# Fitting a nanobody to an Nlp family transcriptional regulator

An aspartate on a helix, close to a loop of glycine and alanines, was the most distinctive residue of this site on an Nlp family transcriptional regulator from Magnetovibrionaceae. The binder was a nanobody of 122 residues. All structures and outcomes described here were computed predictions, unverified by measurement.

Target sequence: MAKQKDTHWWDVKAALGKKGISLSEVALRHGVSTAAIAKIKRVPNARLQSAIAEVLGAAPQDIWPSRYYVSSGRPVRPSTWLRKNNRTMRRAHVKKSEAA

Starting nanobody: QVQLQESGGGLVQAGGSLRLSCAASGTIRRISKMGWYRQAPGKERELVASILVVGITNYADSVKGRFTISRDNAKNTVYLQMNSLKPEDTAVYYCAVSVVDPRDYGTIEDYWGQGTQVTVSS

Residues were numbered sequentially along each chain, without an antibody numbering scheme. The aspartate, target D62, formed a salt bridge with binder K33, accepted a hydrogen bond from binder S32 and lay against binder L52. The nanobody's binding loops, CDR1 to CDR3, also covered target G57, A58 and A59, while its framework met the target's N-terminal segment. Each trial was compared with the parent sequence, meaning the best design up to that point.

## Trial 1: L52F and G106A

Once L52F and G106A were introduced, the predicted interaction weakened greatly. In the parent sequence, L52 of CDR2 had rested on target D62, and the backbone of G106 in CDR3 had hydrogen-bonded to target Q61. The variant could not be placed reliably and was dropped. Crowding by the phenyl ring was one possible cause.

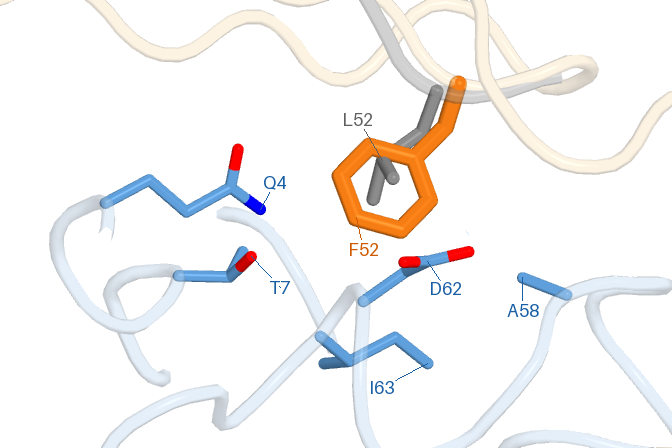
Binder L52F among target Q4, T7, A58, D62 and I63, with the old side chain gray, the new one orange and target residues blue. Only one of the repeated predictions is pictured each time, with dashes for its possible hydrogen bonds; the text follows the consensus of the predictions, so the two can differ.

## Trial 2: I56V and I108N

Given I56V and I108N, the nanobody was expected to bind about as well as before. The shorter V56 in CDR2 kept target D11 but lost T7, while N108 in CDR3 lay against target A59, as isoleucine had. Binder Y59 gained a backbone hydrogen bond to target K5, perhaps offsetting the lost packing. Neither substitution was kept.

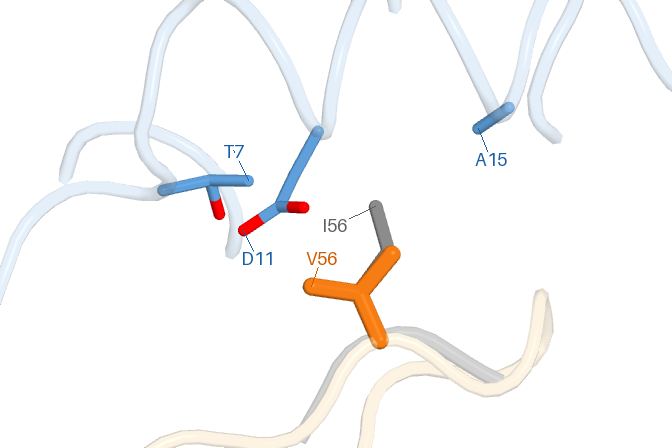
Binder I56V beside target T7, D11 and A15.

## Trial 3: R30K and S32F

The variant with R30K and S32F, both in CDR1, was predicted to have far lower affinity. R30 had only grazed target G57, whereas S32 had sat against target A58 and hydrogen-bonded to D62 and the A59 backbone. Phenylalanine, bulky and lacking a hydroxyl, probably suited this niche poorly, though no dependable structure emerged. The pair was discarded.

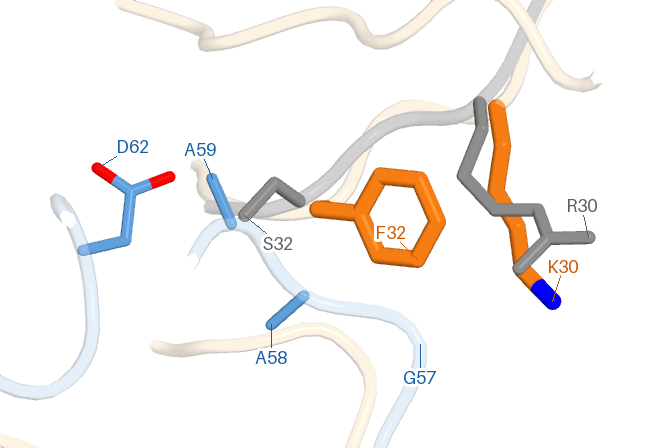
Binder S32F and R30K laid onto the earlier design's pose, with target G57, A58, A59 and D62.

## Trial 4: V54I and I108V

For V54I and I108V, the prediction was essentially unchanged binding. I54 in CDR2 met target A15 and L56 just as valine had, and V108 retained the contact with target A59. These nonpolar contacts apparently tolerated one carbon more or less. The parent sequence stood.

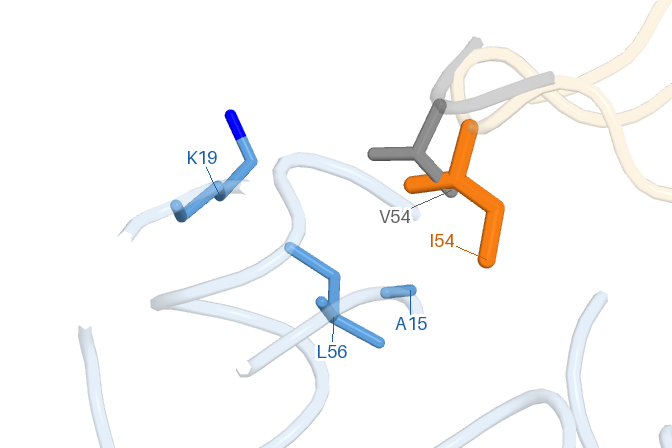
Binder V54I beside target A15, K19 and L56.

## Trial 5: V53L and Y105N

Engineered into the parent sequence, V53L and Y105N greatly loosened predicted binding. V53 in CDR2 had touched target A58, and Y105 in CDR3 had spread across target E54, G57 and A58. Leucine may have fitted badly, or asparagine may have supplied too little nonpolar surface, but the variant's placement was too uncertain to tell. Both were dropped.

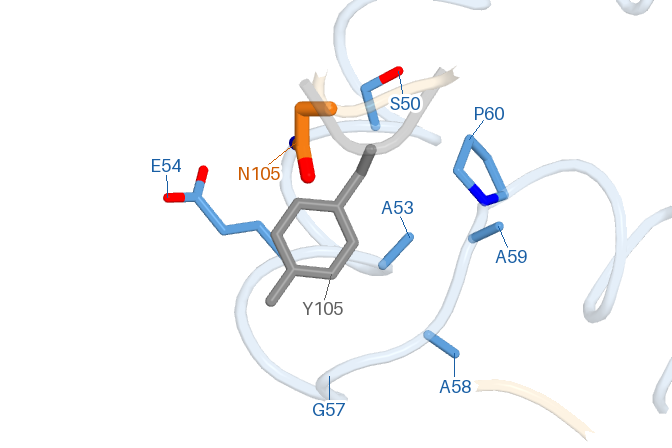
Binder Y105N near target A53, E54, G57, A58 and P60.

## Trial 6: Y105V and G106N

Once Y105V and G106N entered CDR3, the modelled interaction strengthened. V105 kept target E54 but exchanged the tyrosine's contacts with G57 and A58 for A53 and P60. N106 preserved the backbone hydrogen bond to target Q61, leaned on target P60 and added a hydrogen bond to target S50.

A compact hydrophobe beside a polar amide seemed to complement this helical surface, although neither could be credited alone. Both were carried forward in the new parent sequence.

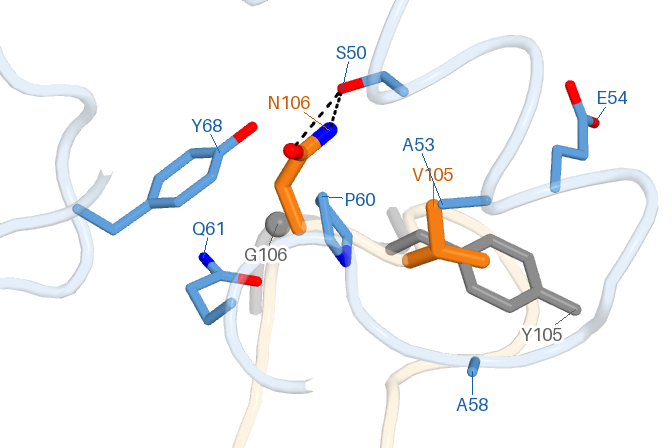
Binder Y105V and G106N with target S50, A53, E54, P60 and Q61.

## Trial 7: S98K and I108F

With S98K and I108F, the nanobody was expected to bind far worse. S98 in CDR3 had by then formed a hydrogen bond to target D62; lysine merely lay against that aspartate, with no salt bridge despite its charge. F108 only brushed target A59 and Q61, where isoleucine had packed. Binder N58 gained contact with target Q4, but binder V53 lost target A58 and binder N106 lost its bond to Q61, suggesting that bulk had displaced the loops. The pair was rejected.

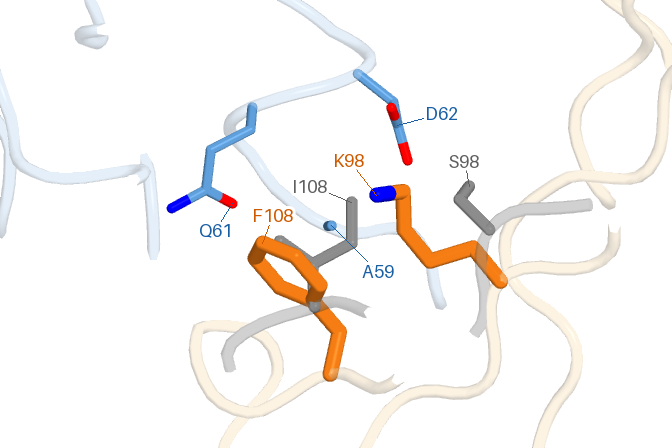
Binder I108F and S98K with target A59, Q61 and D62.

## Trial 8: S32N and V105Y

The combination of S32N and V105Y was predicted to lower affinity sharply. It yielded no trustworthy complex and was set aside. The longer asparagine may have disturbed serine's hydrogen bonds to target A59 and D62. Restoring tyrosine may also have sacrificed valine's contacts with target A53 and P60, although the starting design had accommodated that ring.

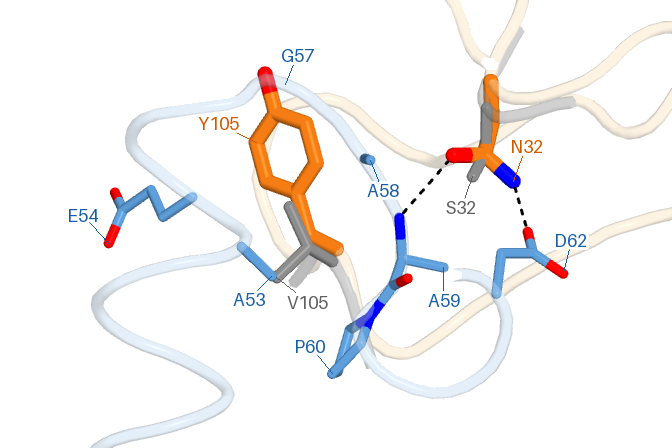
Binder V105Y and S32N with target A53, E54, A58, A59, P60 and D62.

## Trial 9: L52V and N58G

For L52V and N58G in CDR2, the prediction was greatly reduced binding. Where leucine had packed against target D62, valine only skimmed Q4, A58 and D62, and glycine gave up the asparagine's faint contact with target K5. Hydrogen bonds from binder S98 to target D62 and binder N106 to target Q61 also disappeared. The smaller residues may have left the interface less well supported, and neither was retained.

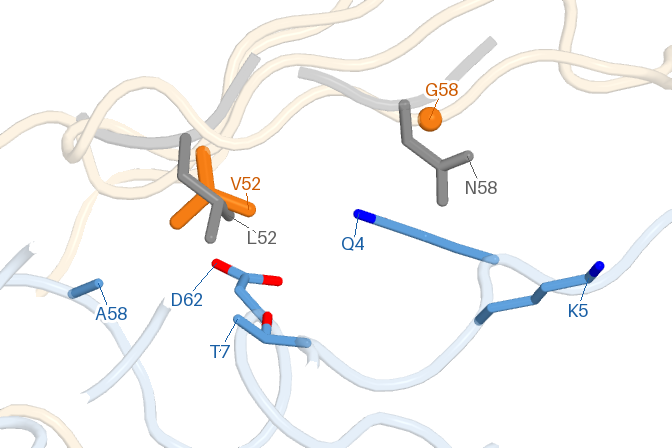
Binder L52V and N58G with target Q4, K5, T7, A58 and D62.

## Trial 10: S50Q and S98H

Built into the parent sequence, S50Q and S98H roughly preserved predicted binding. Binder position 50 in CDR2 grazed target Q4 before and after. H98 kept the hydrogen bond to target D62 and added packing against it, possibly compensating as binder L52 lost D62 and binder I56 lost target T7. The pair was not adopted.

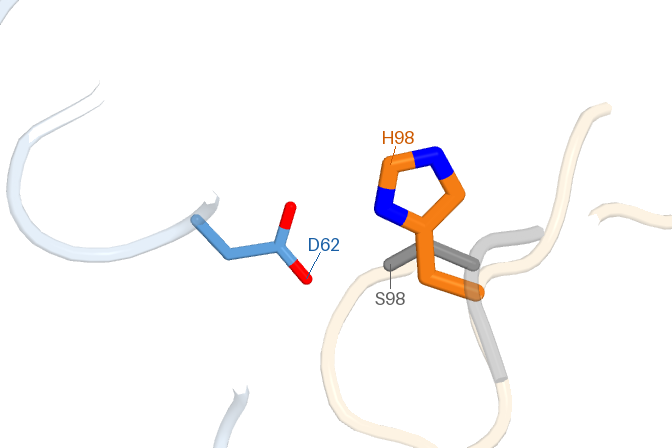
Binder S98H beside target D62.

## Trial 11: R30L and V53M

Once R30L and V53M were made, the computed interaction weakened. L30 lay against target G57, as arginine did in the parent sequence. M53, however, lost valine's contact with target A58 and found no lasting replacement, and binder S98 lost its hydrogen bond to target D62. A long, flexible chain seemed a poor stand-in for valine, though it was not tested alone. Both were dropped.

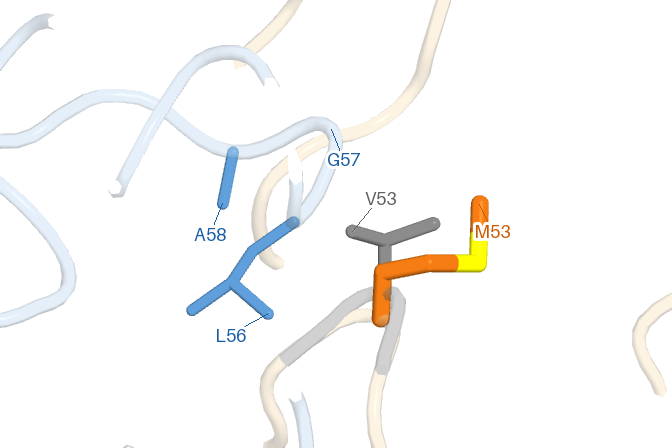
Binder V53M near target L56, G57 and A58.

## Trial 12: L52F and N106D

Given L52F and N106D, the nanobody was expected to bind much more weakly. No reliable arrangement was found, and the pair was discarded. L52F had now appeared in two severe losses, adding to the suspicion that its ring crowded target D62. Aspartate may also have hurt by placing a charge where the neutral N106 had met target S50, P60 and Q61.

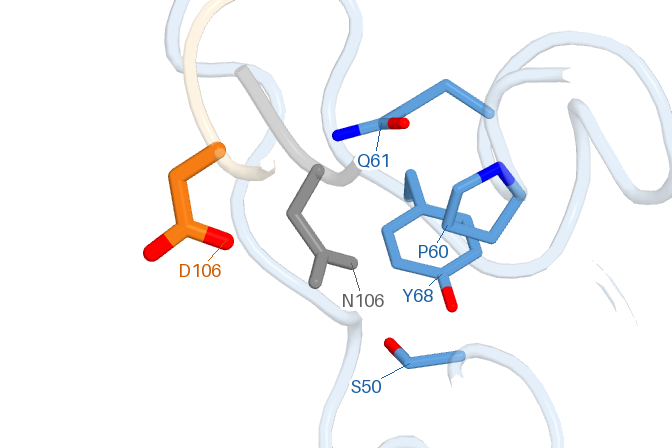
Binder N106D laid onto the earlier design's pose, with target S50, P60, Q61 and Y68.

## Trial 13: I31T and S50G

The variant carrying I31T and S50G was modelled as having lower affinity. Slight contacts vanished between binder I31 in CDR1 and target G57, and between binder S50 and target Q4. Binder K33 also lost its salt bridge to target D62, which suggested that one or both of these peripheral residues helped position the lysine. The parent sequence was retained.

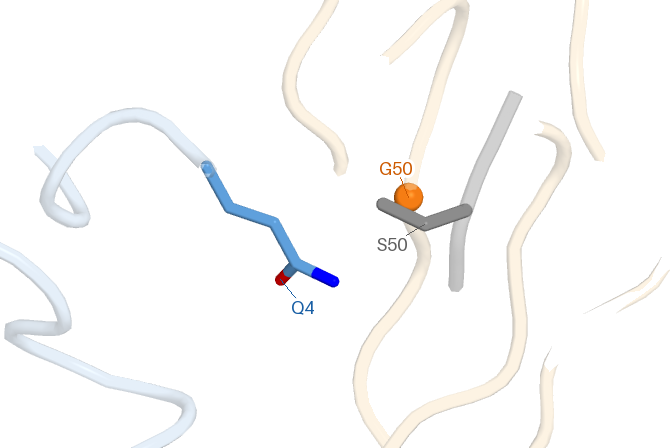
Binder S50G beside target Q4.

## Trial 14: V105H and I108M

For V105H and I108M, the prediction was reduced binding. H105 touched target E54 and G57, giving up valine's contacts with A53 and P60, and binder N106 also slipped off P60. M108 covered target A59 and Q61 as isoleucine had. The contacts therefore pointed toward histidine as the cause without isolating it. Neither substitution was kept.

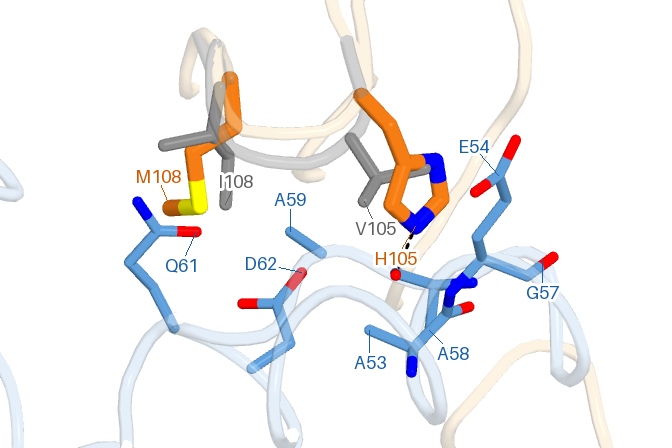
Binder V105H and I108M with target A53, E54, G57, A59 and Q61.

## Trial 15: V53F and S98Y

Engineered into the parent sequence, V53F and S98Y severely loosened predicted binding. Aromatic rings replaced the small side chains that had packed against target A58 and hydrogen-bonded to target D62, respectively. Either might have been too large, but there was no credible complex to inspect. The variant was abandoned.

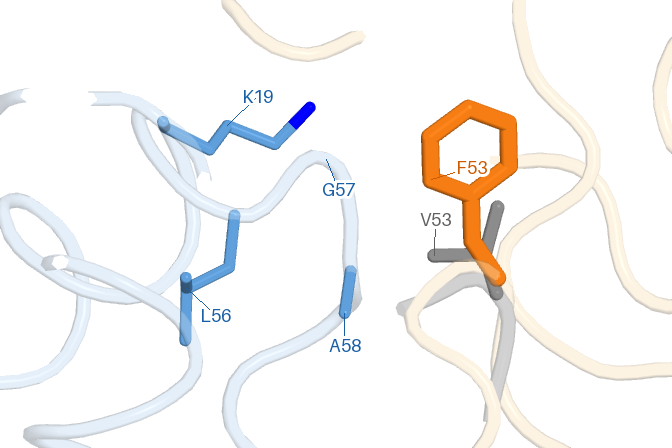
Binder V53F near target K19, L56, G57 and A58.

## Trial 16: S32R and I56L

Once S32R and I56L were introduced, the predicted interaction became far weaker. The variant had no well-defined placement and was dropped. Although its charge complemented target D62, arginine probably could not fit the niche that serine occupied beside A58 and A59. Leucine's different branching might also have disturbed the packing of binder I56 against target T7 and D11.

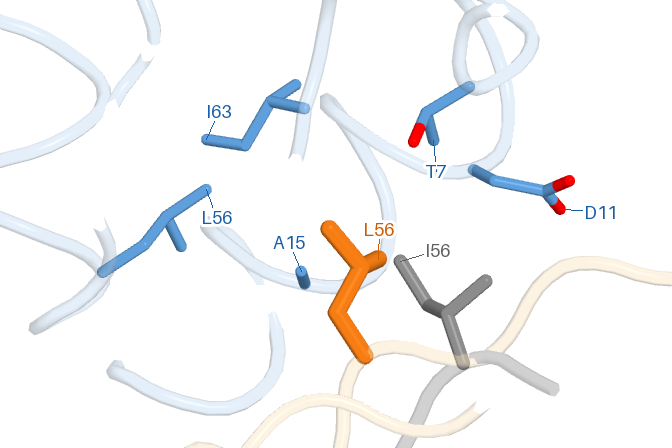
Binder I56L with target T7, D11, A15, L56 and I63.

## Trial 17: K33R and I108P

With K33R and I108P, the nanobody was expected to bind better. R33 in CDR1 kept the salt bridge and packing with target D62, and lay against target Q4 where lysine had made a hydrogen bond. P108 retained target A59 and Q61, while binder N106 lost its packing against target P60.

These contacts did not by themselves explain the gain. Arginine's broad guanidinium group may have fitted better between Q4 and D62, or proline may have stiffened CDR3 in a useful shape. Both substitutions joined the parent sequence.

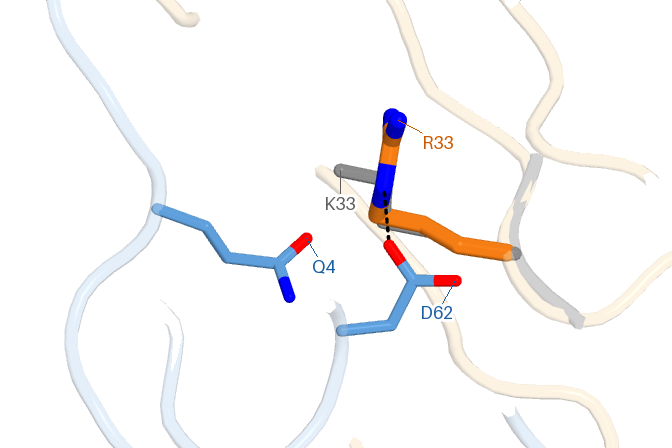
Binder K33R with target Q4 and D62.

## Trial 18: I28T and R103D

The pairing of I28T and R103D was predicted to leave affinity about the same. Neither position 28 in CDR1 nor position 103 in CDR3 touched the target consistently, before or after, which probably explained why even a charge reversal mattered so little. Neither was carried forward.

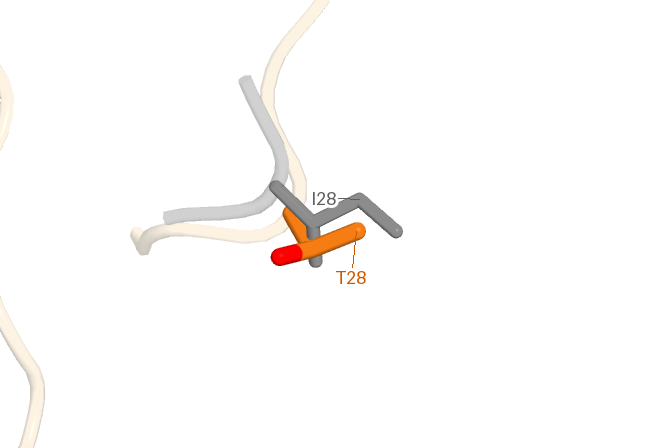
Binder I28T, with no target residue close enough to be drawn.

## The design with K33R, Y105V, G106N and I108P

The best design overall came from trial 17. It was predicted to bind far better than the starting nanobody, and its interface was modelled with confidence.

Final nanobody: QVQLQESGGGLVQAGGSLRLSCAASGTIRRISRMGWYRQAPGKERELVASILVVGITNYADSVKGRFTISRDNAKNTVYLQMNSLKPEDTAVYYCAVSVVDPRDVNTPEDYWGQGTQVTVSS

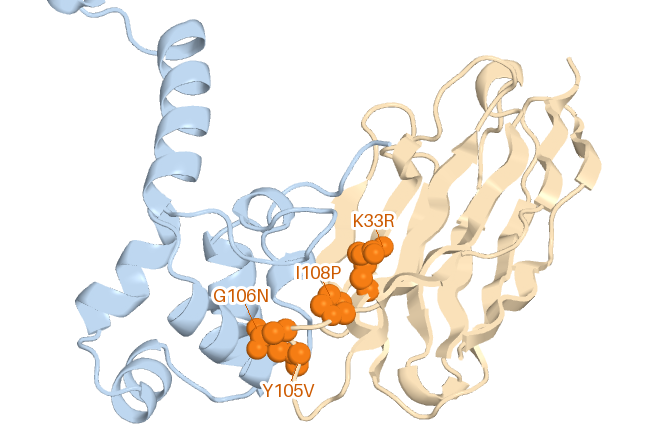
The whole final complex, with the target pale blue, the binder pale orange and the side chains of K33R, Y105V, G106N and I108P as orange spheres.

## What the target wanted from a binder

The predictions favored surrounding target D62 with a positive side chain at binder position 33, hydrogen-bond donors at 32 and 98, and leucine at 52. The best design used arginine at 33 and serine for both donors, although histidine appeared tolerable at 98.

Around this polar center, they favored compact nonpolar side chains: binder V53 on target A58, V100 on A59, P108 on A59 and Q61, and V105 against A53, E54, A58 and P60. The neutral binder N106 supplied hydrogen bonds to target S50 and, through the backbone, Q61. Either valine or isoleucine served at binder position 54, facing target A15 and L56, and at position 56, facing target D11.

Because substitutions came in pairs, individual blame remained an inference. With that caution, the predictions argued against enlarging binder S32 or V53, exchanging L52 for phenylalanine or valine, putting lysine or tyrosine at 98, and reducing binder 50 or 58 to glycine. They also disfavored aromatic rings at 105, aspartate at 106, and phenylalanine or methionine at 108. Close fit and preserved polar bonds to target D62 appeared to count for more than added bulk or charge.